Q: The target is a WSC domain-containing protein from Cnidaria, possibly a single domain of it: MRIEDLSVGVEYNSLGCFKDGTPQALPLLLKSFRGNIDWTDMTKIVRACAEIAKERGLPVFGIQYYGECWSGLDAENTYNKYGPSGNCWNGVGKEKTNYVYKI

The starting design is a 77-residue minibinder: MSEEERMMLIFGILQGRAKSYMEKLQAGGKLSNEEMNTLVEKVDKYEEKFEKRGKEKEAKILHDAATAVIEKAPANQ

The two are predicted to dock like this:
């Protein structure tokens, strides 16, 4: 992933922390960063996820389980279907929870 | 060695590693990204293996141990 020099990175805003369930609110796994995280700066994986989502034309993405990048074709309408949660950490979701962003 | 015997050996190793990491963190020490990421990777693998064999207690123990390390470590940065 590259955001550097004279280029502007993908812009996005927080939508907040939301429960996940079955079927998943954001059912499309874009990438898992687990095993390759800079634990001192979680915004790096948020930015990396945003870039992948933008490249694929997906305006809403979420981070689950500290480092899984999820989205979906209808994510803008589904991200909050199981309700808000407090089970997020440092801008990412914990287990079964999405911290959701919109580009 | 049987697959189950190997899994229980690794279970003990990962528990010990997570415990050692927590002791270091509680004393104000730090963990590298490599230590954190390797722990997460191995715990993810064996948590899944235990779940597939119906060993939910073992999976949960590893899960909780790694989560505690992950969430404690940044406080010491």
């Amino acid at each position: 992933m590259r955001i550097e020099d004279l280029s502007v990175g993908v812009e996005y805003n927080s939508l907040g922390c939301f429960k996940d369930g079955t079927p998943q609110a954001l059912p499309l796994l874009l990438k898992s960063f687990r095993g390759n995280i800079d634990w001192t700066d979680m915004t790096k994986i948020v930015r990396a996820c945003a870039e992948i989502a933008k490249e694929r034309g997906l305006p809403v993405f979420g981070i689950q389980y500290y480092g899984e990048c999820w989205s979906g074709l209808d994510a803008e309408n589904t991200y909050n279907k199981y309700g808000p949660s407090g089970n997020c950490w440092n801008g990412v979701g914990k287990e079964k929870t999405n911290y959701v962003y919109k580009i | 060695m049987s697959e189950e015997e190997r899994m229980m050996l690794i279970f003990g190793i990962l528990q010990g590693r997570a415990k050692s990491y927590m002791e270091k963190l509680q004393a104000g020490g730090k963990l590298s990204n490599e230590e954190m990421n390797t722990l997460v990777e191995k715990v993810d693998k064996y948590e899944e293996k235990f779940e597939k064999r119906g060993k939910e207690k073992e999976a949960k123990i590893l899960h909780d141990a790694a989560t505690a390390v992950i969430e404690k470590a940044p406080a010491n940065q």

Where do they meet?

A: The binder's second and third helices lie against target loops. These offer aromatic surfaces at Trp39, Tyr65, Tyr66 and Trp89, and charges at Arg34, Asp38, Lys94 and Glu95. All structures here are computed, so every effect on binding is a prediction rather than a measurement.

Q: The binder's Glu71, on helix 3, hydrogen-bonds to target Tyr66 and forms a salt bridge with target Lys94. What does Glu71Trp do?

A: It is predicted to impair binding. No reliable bound arrangement emerges, so the cause is uncertain, though the bulky indole may be hard to accommodate.

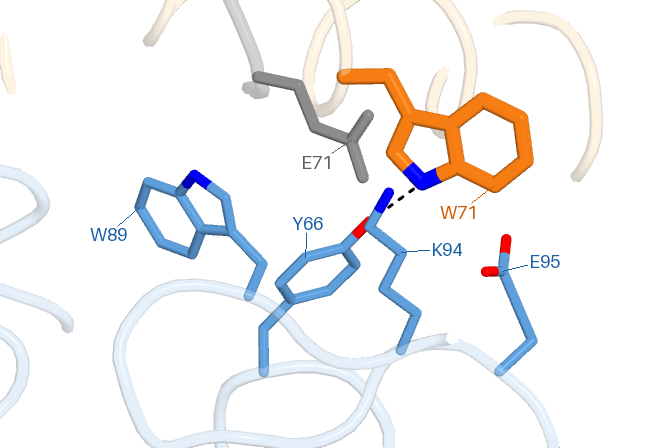
Glu71Trp, with the old side chain gray, the new one orange, and target Tyr66, Trp89, Lys94 and Glu95 blue. In every panel, a dashed line is a polar contact in that particular model; the text counts only contacts that most of the models share.

Q: What about Glu71Tyr, replacing the same glutamate?

A: Predicted affinity is higher, making this the best design so far. The tyrosine rests against target Trp89 and Lys94 and hydrogen-bonds to that lysine, so a ring with a polar tip seems to suit this partly aromatic, partly charged patch. Meanwhile, the salt bridge to target Arg34 passes from binder Asp44 to Glu41.

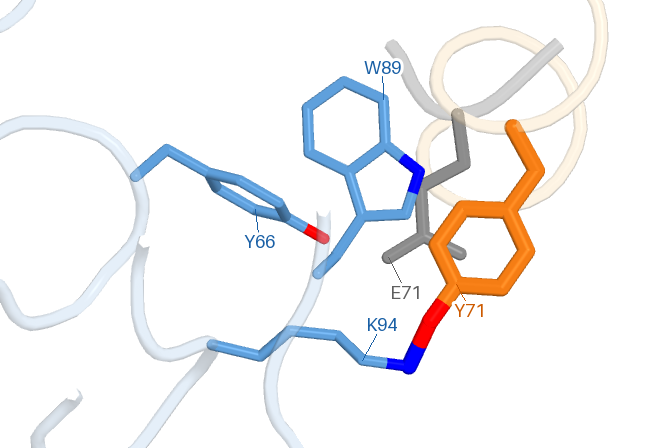
Glu71Tyr beside target Tyr66, Trp89 and Lys94.

Q: Binder Ala66, on helix 3, has no lasting contact with the target. How does Ala66Lys fare?

A: This candidate is expected to be a much weaker binder. Yet the lysine hydrogen-bonds to target Tyr65 and pairs with target Glu95, while target Arg34 switches from binder Glu41 back to Asp44. These contacts do not explain so large a drop.

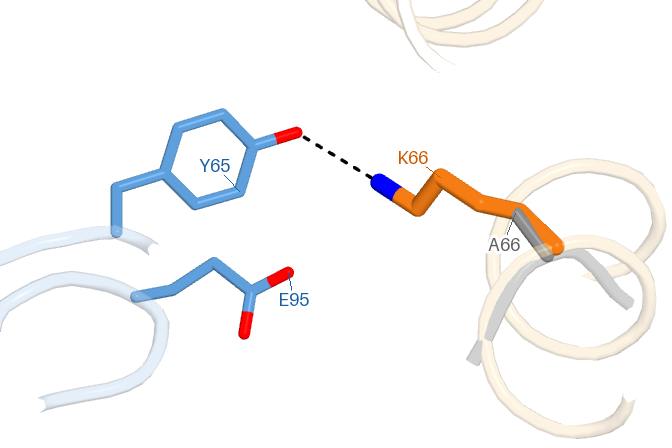
Ala66Lys beside target Tyr65 and Glu95.

Q: Met36Ala/Ile70Met changes a helix 2 methionine lying on target Trp39 and a helix 3 isoleucine touching target Trp39, Tyr66 and Trp89. What follows?

A: The pair is predicted to be very damaging, and its placement on the target is uncertain. Alanine removes most of a nonpolar side chain and methionine is more flexible than isoleucine, so either could loosen the packing around target Trp39.

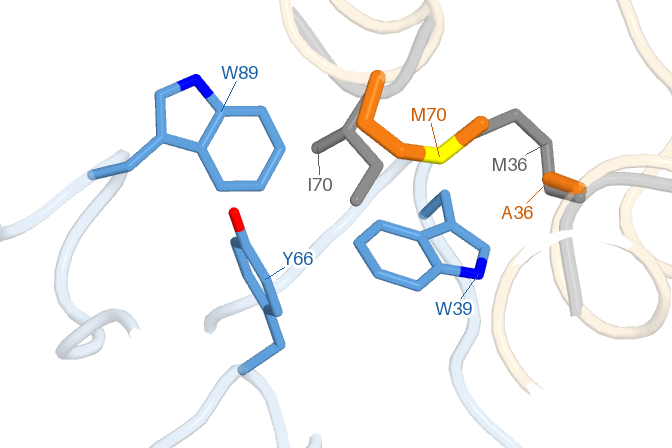
Met36Ala/Ile70Met laid onto the earlier design's pose, with target Trp39, Tyr66 and Trp89.

Q: And Met36Leu/Asn37Arg? Next to that methionine, binder Asn37 hydrogen-bonds to target Trp39 and the backbone of target Ile37.

A: Predicted affinity is far lower, with no dependable model of the complex. Arginine is probably too long to reproduce the short amide's hydrogen bonds, although the leucine may also contribute.

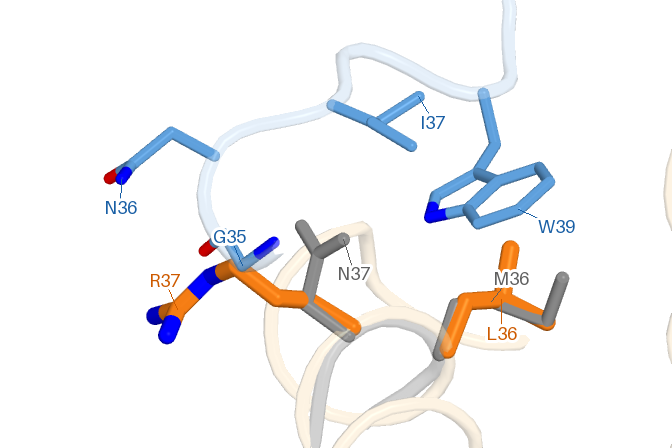
Met36Leu/Asn37Arg superimposed on the earlier pose, near target Gly35, Asn36, Ile37 and Trp39.

Q: Binder Glu41 pairs with target Arg34 and bonds to the backbone of target Gly35, while binder Thr67 grazes target Tyr66. What happens with Glu41Asp/Thr67Val?

A: It is predicted to diminish binding sharply, and the docking is unresolved. Aspartate keeps the charge but may lack the reach, and valine removes a hydroxyl. Their effects cannot be separated.

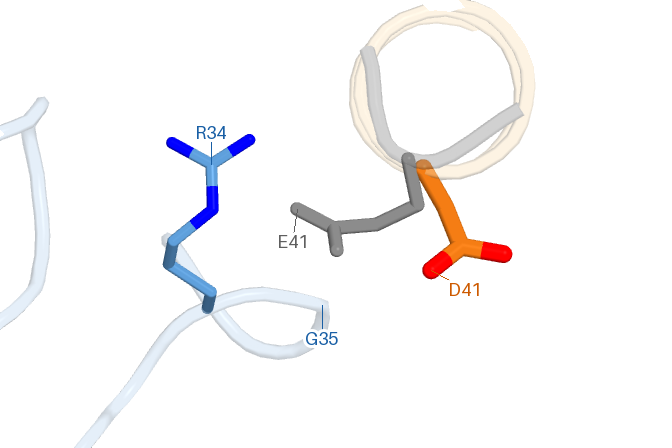
Glu41Asp placed on the earlier pose, with target Arg34 and Gly35.

Q: Asp44Glu/Ile70Leu alters an aspartate bonded to target Tyr65 and the isoleucine among the target's aromatic rings. What is the result?

A: A much weaker binder is expected, with no trustworthy pose to inspect. Both mutations preserve chemical character, which suggests that length or branching matters.

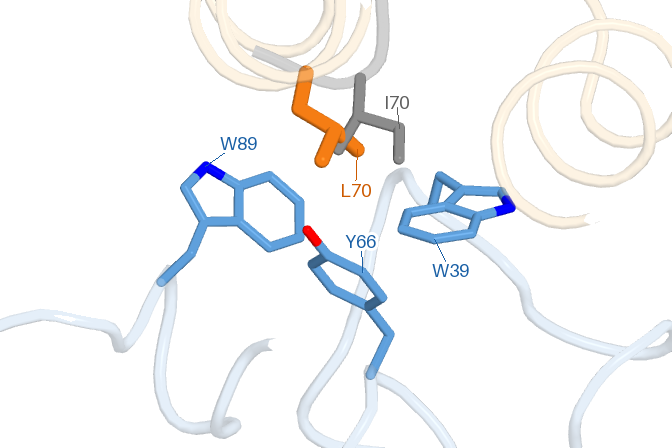
Ile70Leu with target Trp39, Tyr66 and Trp89.

Q: What does Ile70Leu do alone, at that same aromatic patch?

A: Even alone, it is predicted to impair binding severely. Leucine touches target Trp39 and Tyr66, with a backbone hydrogen bond to the latter, but misses target Trp89. Binder Glu41 also loses its hold on target Arg34 and Gly35. Moving a methyl branch may change how both helices sit.

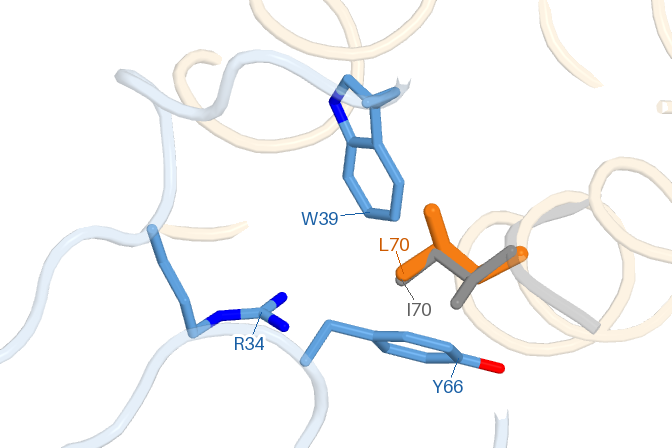
Ile70Leu, with the old binder laid onto the new pose, near target Arg34, Trp39 and Tyr66.

Q: Met36Ile/Asn37Tyr returns to the helix 2 neighbors that contact target Trp39. How does it compare?

A: Predicted affinity falls far below that of the best design so far, and no convincing complex forms. A large ring probably cannot fit where asparagine meets the target backbone, but the isoleucine could share the blame.

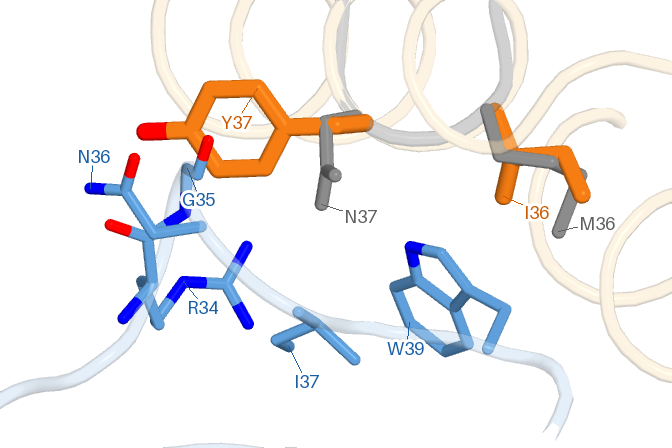
Met36Ile/Asn37Tyr overlaid on the earlier pose, with target Arg34, Gly35, Asn36, Ile37 and Trp39.

Q: Ala66Lys/Pro74Ile replaces the alanine that lacks a steady partner and a helix 3 proline resting on target Trp89. What is predicted?

A: Together they are predicted to boost binding, and both join Tyr71 in the best design so far. The lysine again engages target Tyr65 and Glu95, and the isoleucine spans target Trp39 and Trp89. Binder Gln77 also reaches those tryptophan residues. Since Ala66Lys alone fares badly, Pro74Ile makes the difference in this pairing, perhaps through broader nonpolar contact or a more regular helix end.

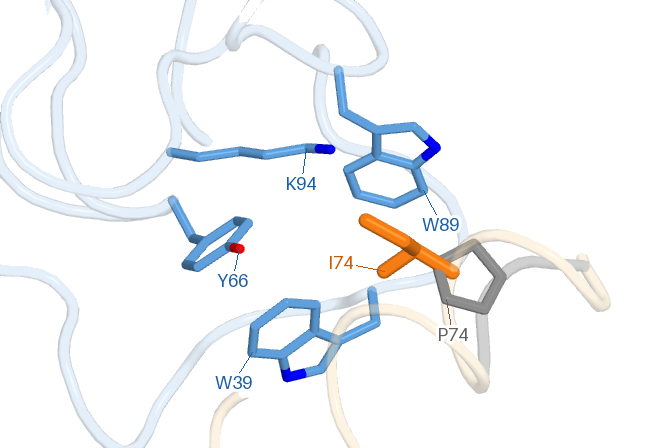
Pro74Ile, with the old binder laid onto the new pose, among target Trp39, Tyr66, Trp89 and Lys94.

Q: Binder Gln26, on helix 1, makes no consistent target contact. Does Gln26Arg matter?

A: It is predicted to be tolerated, with essentially no change, and is not kept. The arginine finds no steady partner either, probably because it lies away from the site.

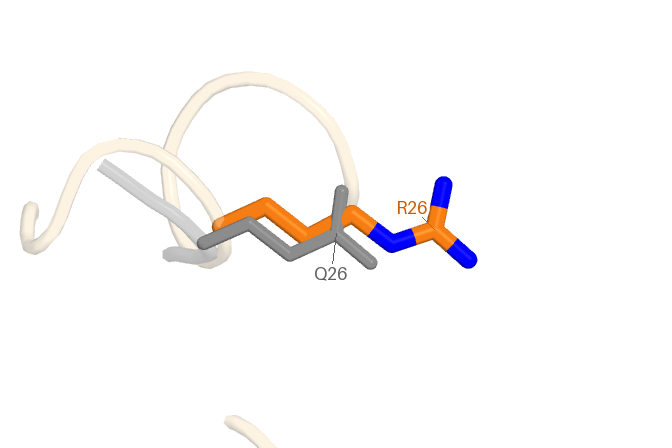
Gln26Arg, with no target residue close enough to be drawn.

Q: Glu34Lys/Glu47Leu changes two helix 2 glutamates, also without steady target contacts. What comes of it?

A: This candidate is expected to be a stronger binder and becomes the best design so far. Neither new residue holds the target, but binder Glu41 regains its salt bridge to target Arg34 and its contact with target Gly35. The effect looks indirect, possibly through overall charge or helix stability, and neither mutation can be credited alone.

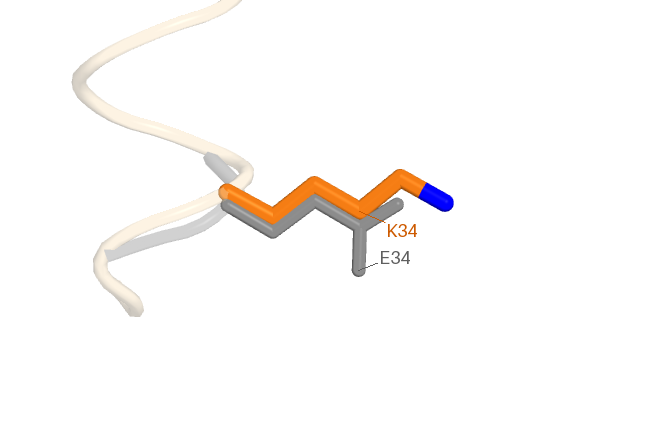
Glu34Lys, with no target residue near enough to show.

Q: Binder Glu41 and Asp44 now both pair with target Arg34, and the aspartate also bonds to target Tyr65. What about Glu41Asp/Asp44Trp?

A: That is predicted to be highly damaging. The shortened acid only brushes target Arg34, and the tryptophan lies against the arginine without balancing its charge. Losing the salt bridges is the likely cost.

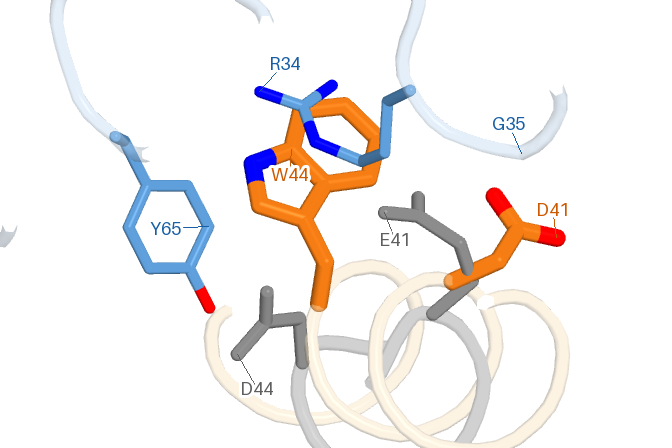
Glu41Asp/Asp44Trp beside target Arg34, Gly35 and Tyr65.

Q: How about Met36Ile/Lys66Val, replacing the methionine on target Trp39 and the lysine linking target Tyr65 and Glu95?

A: Predicted affinity is much lower. Isoleucine still meets target Trp39, but valine hardly reaches target Tyr65 and cannot form a salt bridge. The lost polar contacts may matter, as may the reduced packing by binder Asn33, Asn37 and Glu41.

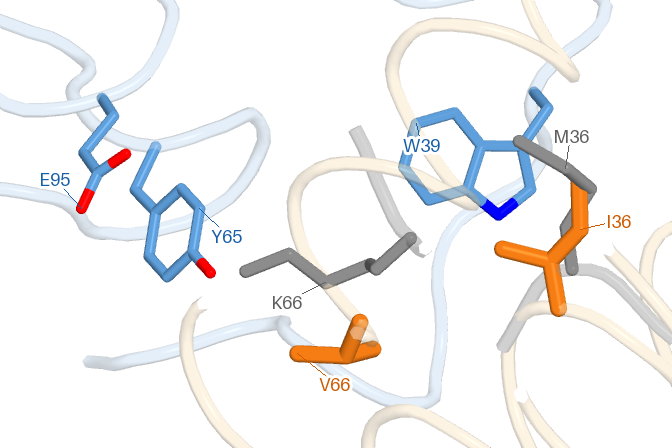
Met36Ile/Lys66Val with target Trp39, Tyr65 and Glu95.

Q: Binder Val40 skims target Trp39 and Tyr65, and binder Ile70 now rests on target Tyr66. What does Val40Ile/Ile70Trp do?

A: It is predicted to diminish binding greatly. The new isoleucine touches target Trp39, and the tryptophan spreads over target Trp39, Tyr66, Trp89 and Lys94. However, binder Ile74 leaves target Trp39, and binder Tyr71 trades packing against target Lys94 for a hydrogen bond. The large ring may gain its contacts by displacing its neighbors.

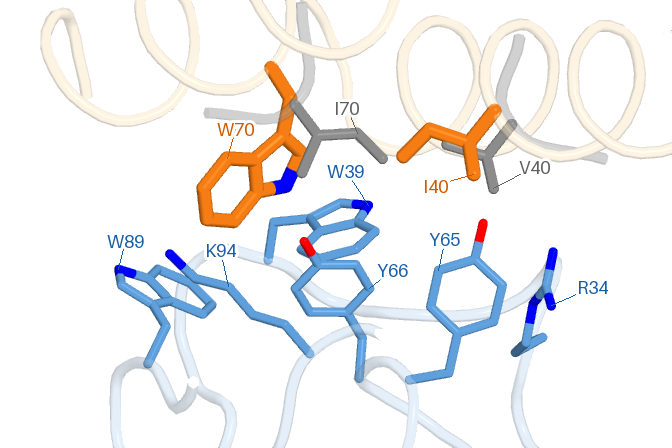
Val40Ile/Ile70Trp among target Arg34, Trp39, Tyr65, Tyr66, Trp89 and Lys94.

Q: And Thr67Leu/Tyr71Glu, where the threonine lightly touches target Glu95 and the tyrosine lies along target Lys94?

A: A weaker binder is expected. Leucine contacts target Glu95 and the restored glutamate pairs with target Lys94, but binder Glu41 loses its salt bridge to target Arg34. This fits the earlier preference for tyrosine, though the leucine's share is unknown.

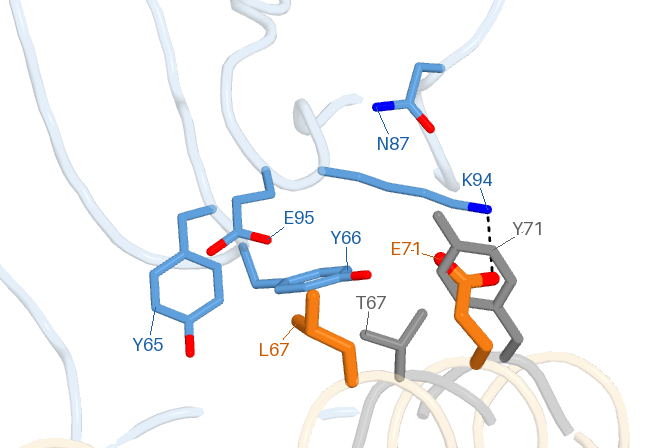
Thr67Leu/Tyr71Glu near target Tyr65, Tyr66, Asn87, Lys94 and Glu95.

Q: Asn37Tyr/Ile70Val swaps the asparagine bonded to target Ile37 and Trp39, and the isoleucine on target Tyr66. How does it fare?

A: It is predicted to impair binding heavily, leaving no clear bound position. Lost amide hydrogen bonds, less nonpolar packing, or both could be responsible.

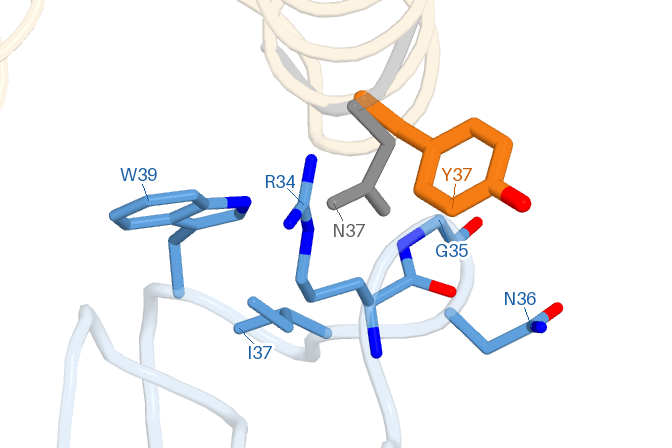
Asn37Tyr set onto the earlier pose, with target Arg34, Gly35, Asn36, Ile37 and Trp39.

Q: What of Lys66Tyr/Ile70Phe, changing the lysine that meets target Tyr65 and Glu95 along with that same isoleucine?

A: Predicted affinity is far lower. The new tyrosine finds no stable contact, and the phenylalanine lies on target Trp39 instead of target Tyr66. Binder Glu41 also loses target Arg34, and binder Asp44 its bond to target Tyr65, suggesting that the rings disturb the wider fit.

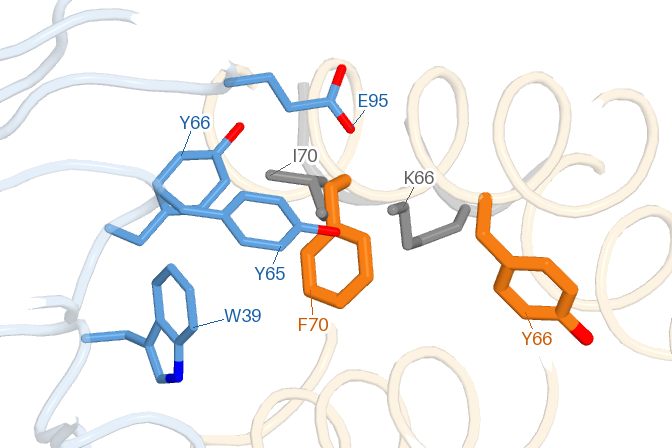
Lys66Tyr/Ile70Phe with target Trp39, Tyr65, Tyr66 and Glu95.

Q: Asp44Gly/Lys66Arg replaces the partners of target Arg34 and Glu95, both also bonded to target Tyr65. What happens?

A: This candidate is expected to be a far weaker binder. The arginine keeps a bond to target Tyr65 but lacks the salt bridge to target Glu95. Glycine makes no steady contact, and binder Glu41 no longer pairs with target Arg34. Lost charge pairing probably contributes, and glycine may also loosen the helix.

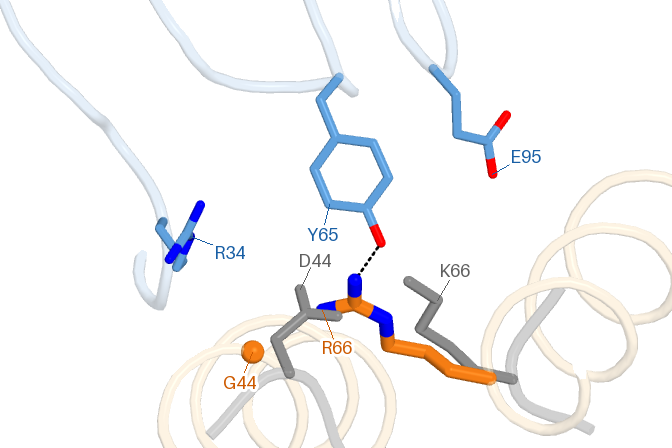
Asp44Gly/Lys66Arg beside target Arg34, Tyr65 and Glu95.

Q: Which design is best overall?

A: The one carrying Glu34Lys/Glu47Leu/Ala66Lys/Glu71Tyr/Pro74Ile, which has a confidently modeled interface and much higher predicted affinity than the start: MSEEERMMLIFGILQGRAKSYMEKLQAGGKLSNKEMNTLVEKVDKYLEKFEKRGKEKEAKILHDAKTAVIYKAIANQ

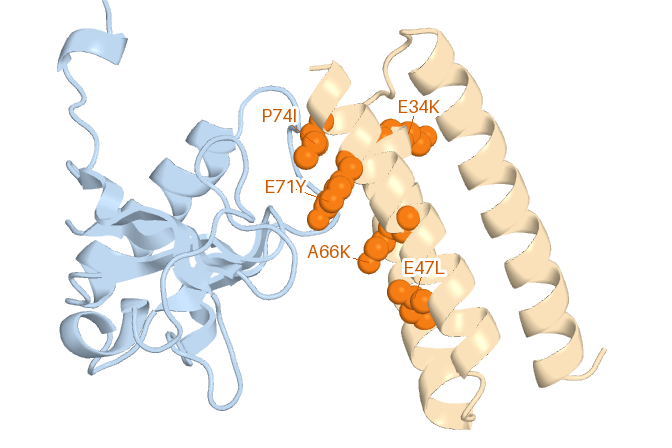
The whole final complex, with the target pale blue, the binder pale orange, and side chains that differ from the start as orange spheres.

Q: What does this target want from a binder?

A: The predictions favor medium-sized nonpolar side chains against its aromatic loops: binder Met36 on target Trp39, binder Ile70 on target Tyr66, and binder Ile74 across target Trp39 and Trp89. Shape appears critical at binder position 70, where even leucine fares badly. At position 71, tyrosine is preferred over glutamate or tryptophan beside target Lys94.

Around that core, they favor polar groups with suitable reach. The amides of binder Asn33 and Asn37 bond to the target stretch from Ile37 to Trp39, and the acids Glu41 and Asp44 on the binder meet target Arg34. Binder His63 and Lys66 engage target Glu95, although the lysine is favored only in designs that also carry Ile74.

The predictions argue against large rings at binder position 70, replacing its Asn37, or disturbing its acid pair, though that evidence comes from combined mutations. They also caution against judging a mutation by its new contacts alone, since these often come with losses elsewhere in the interface.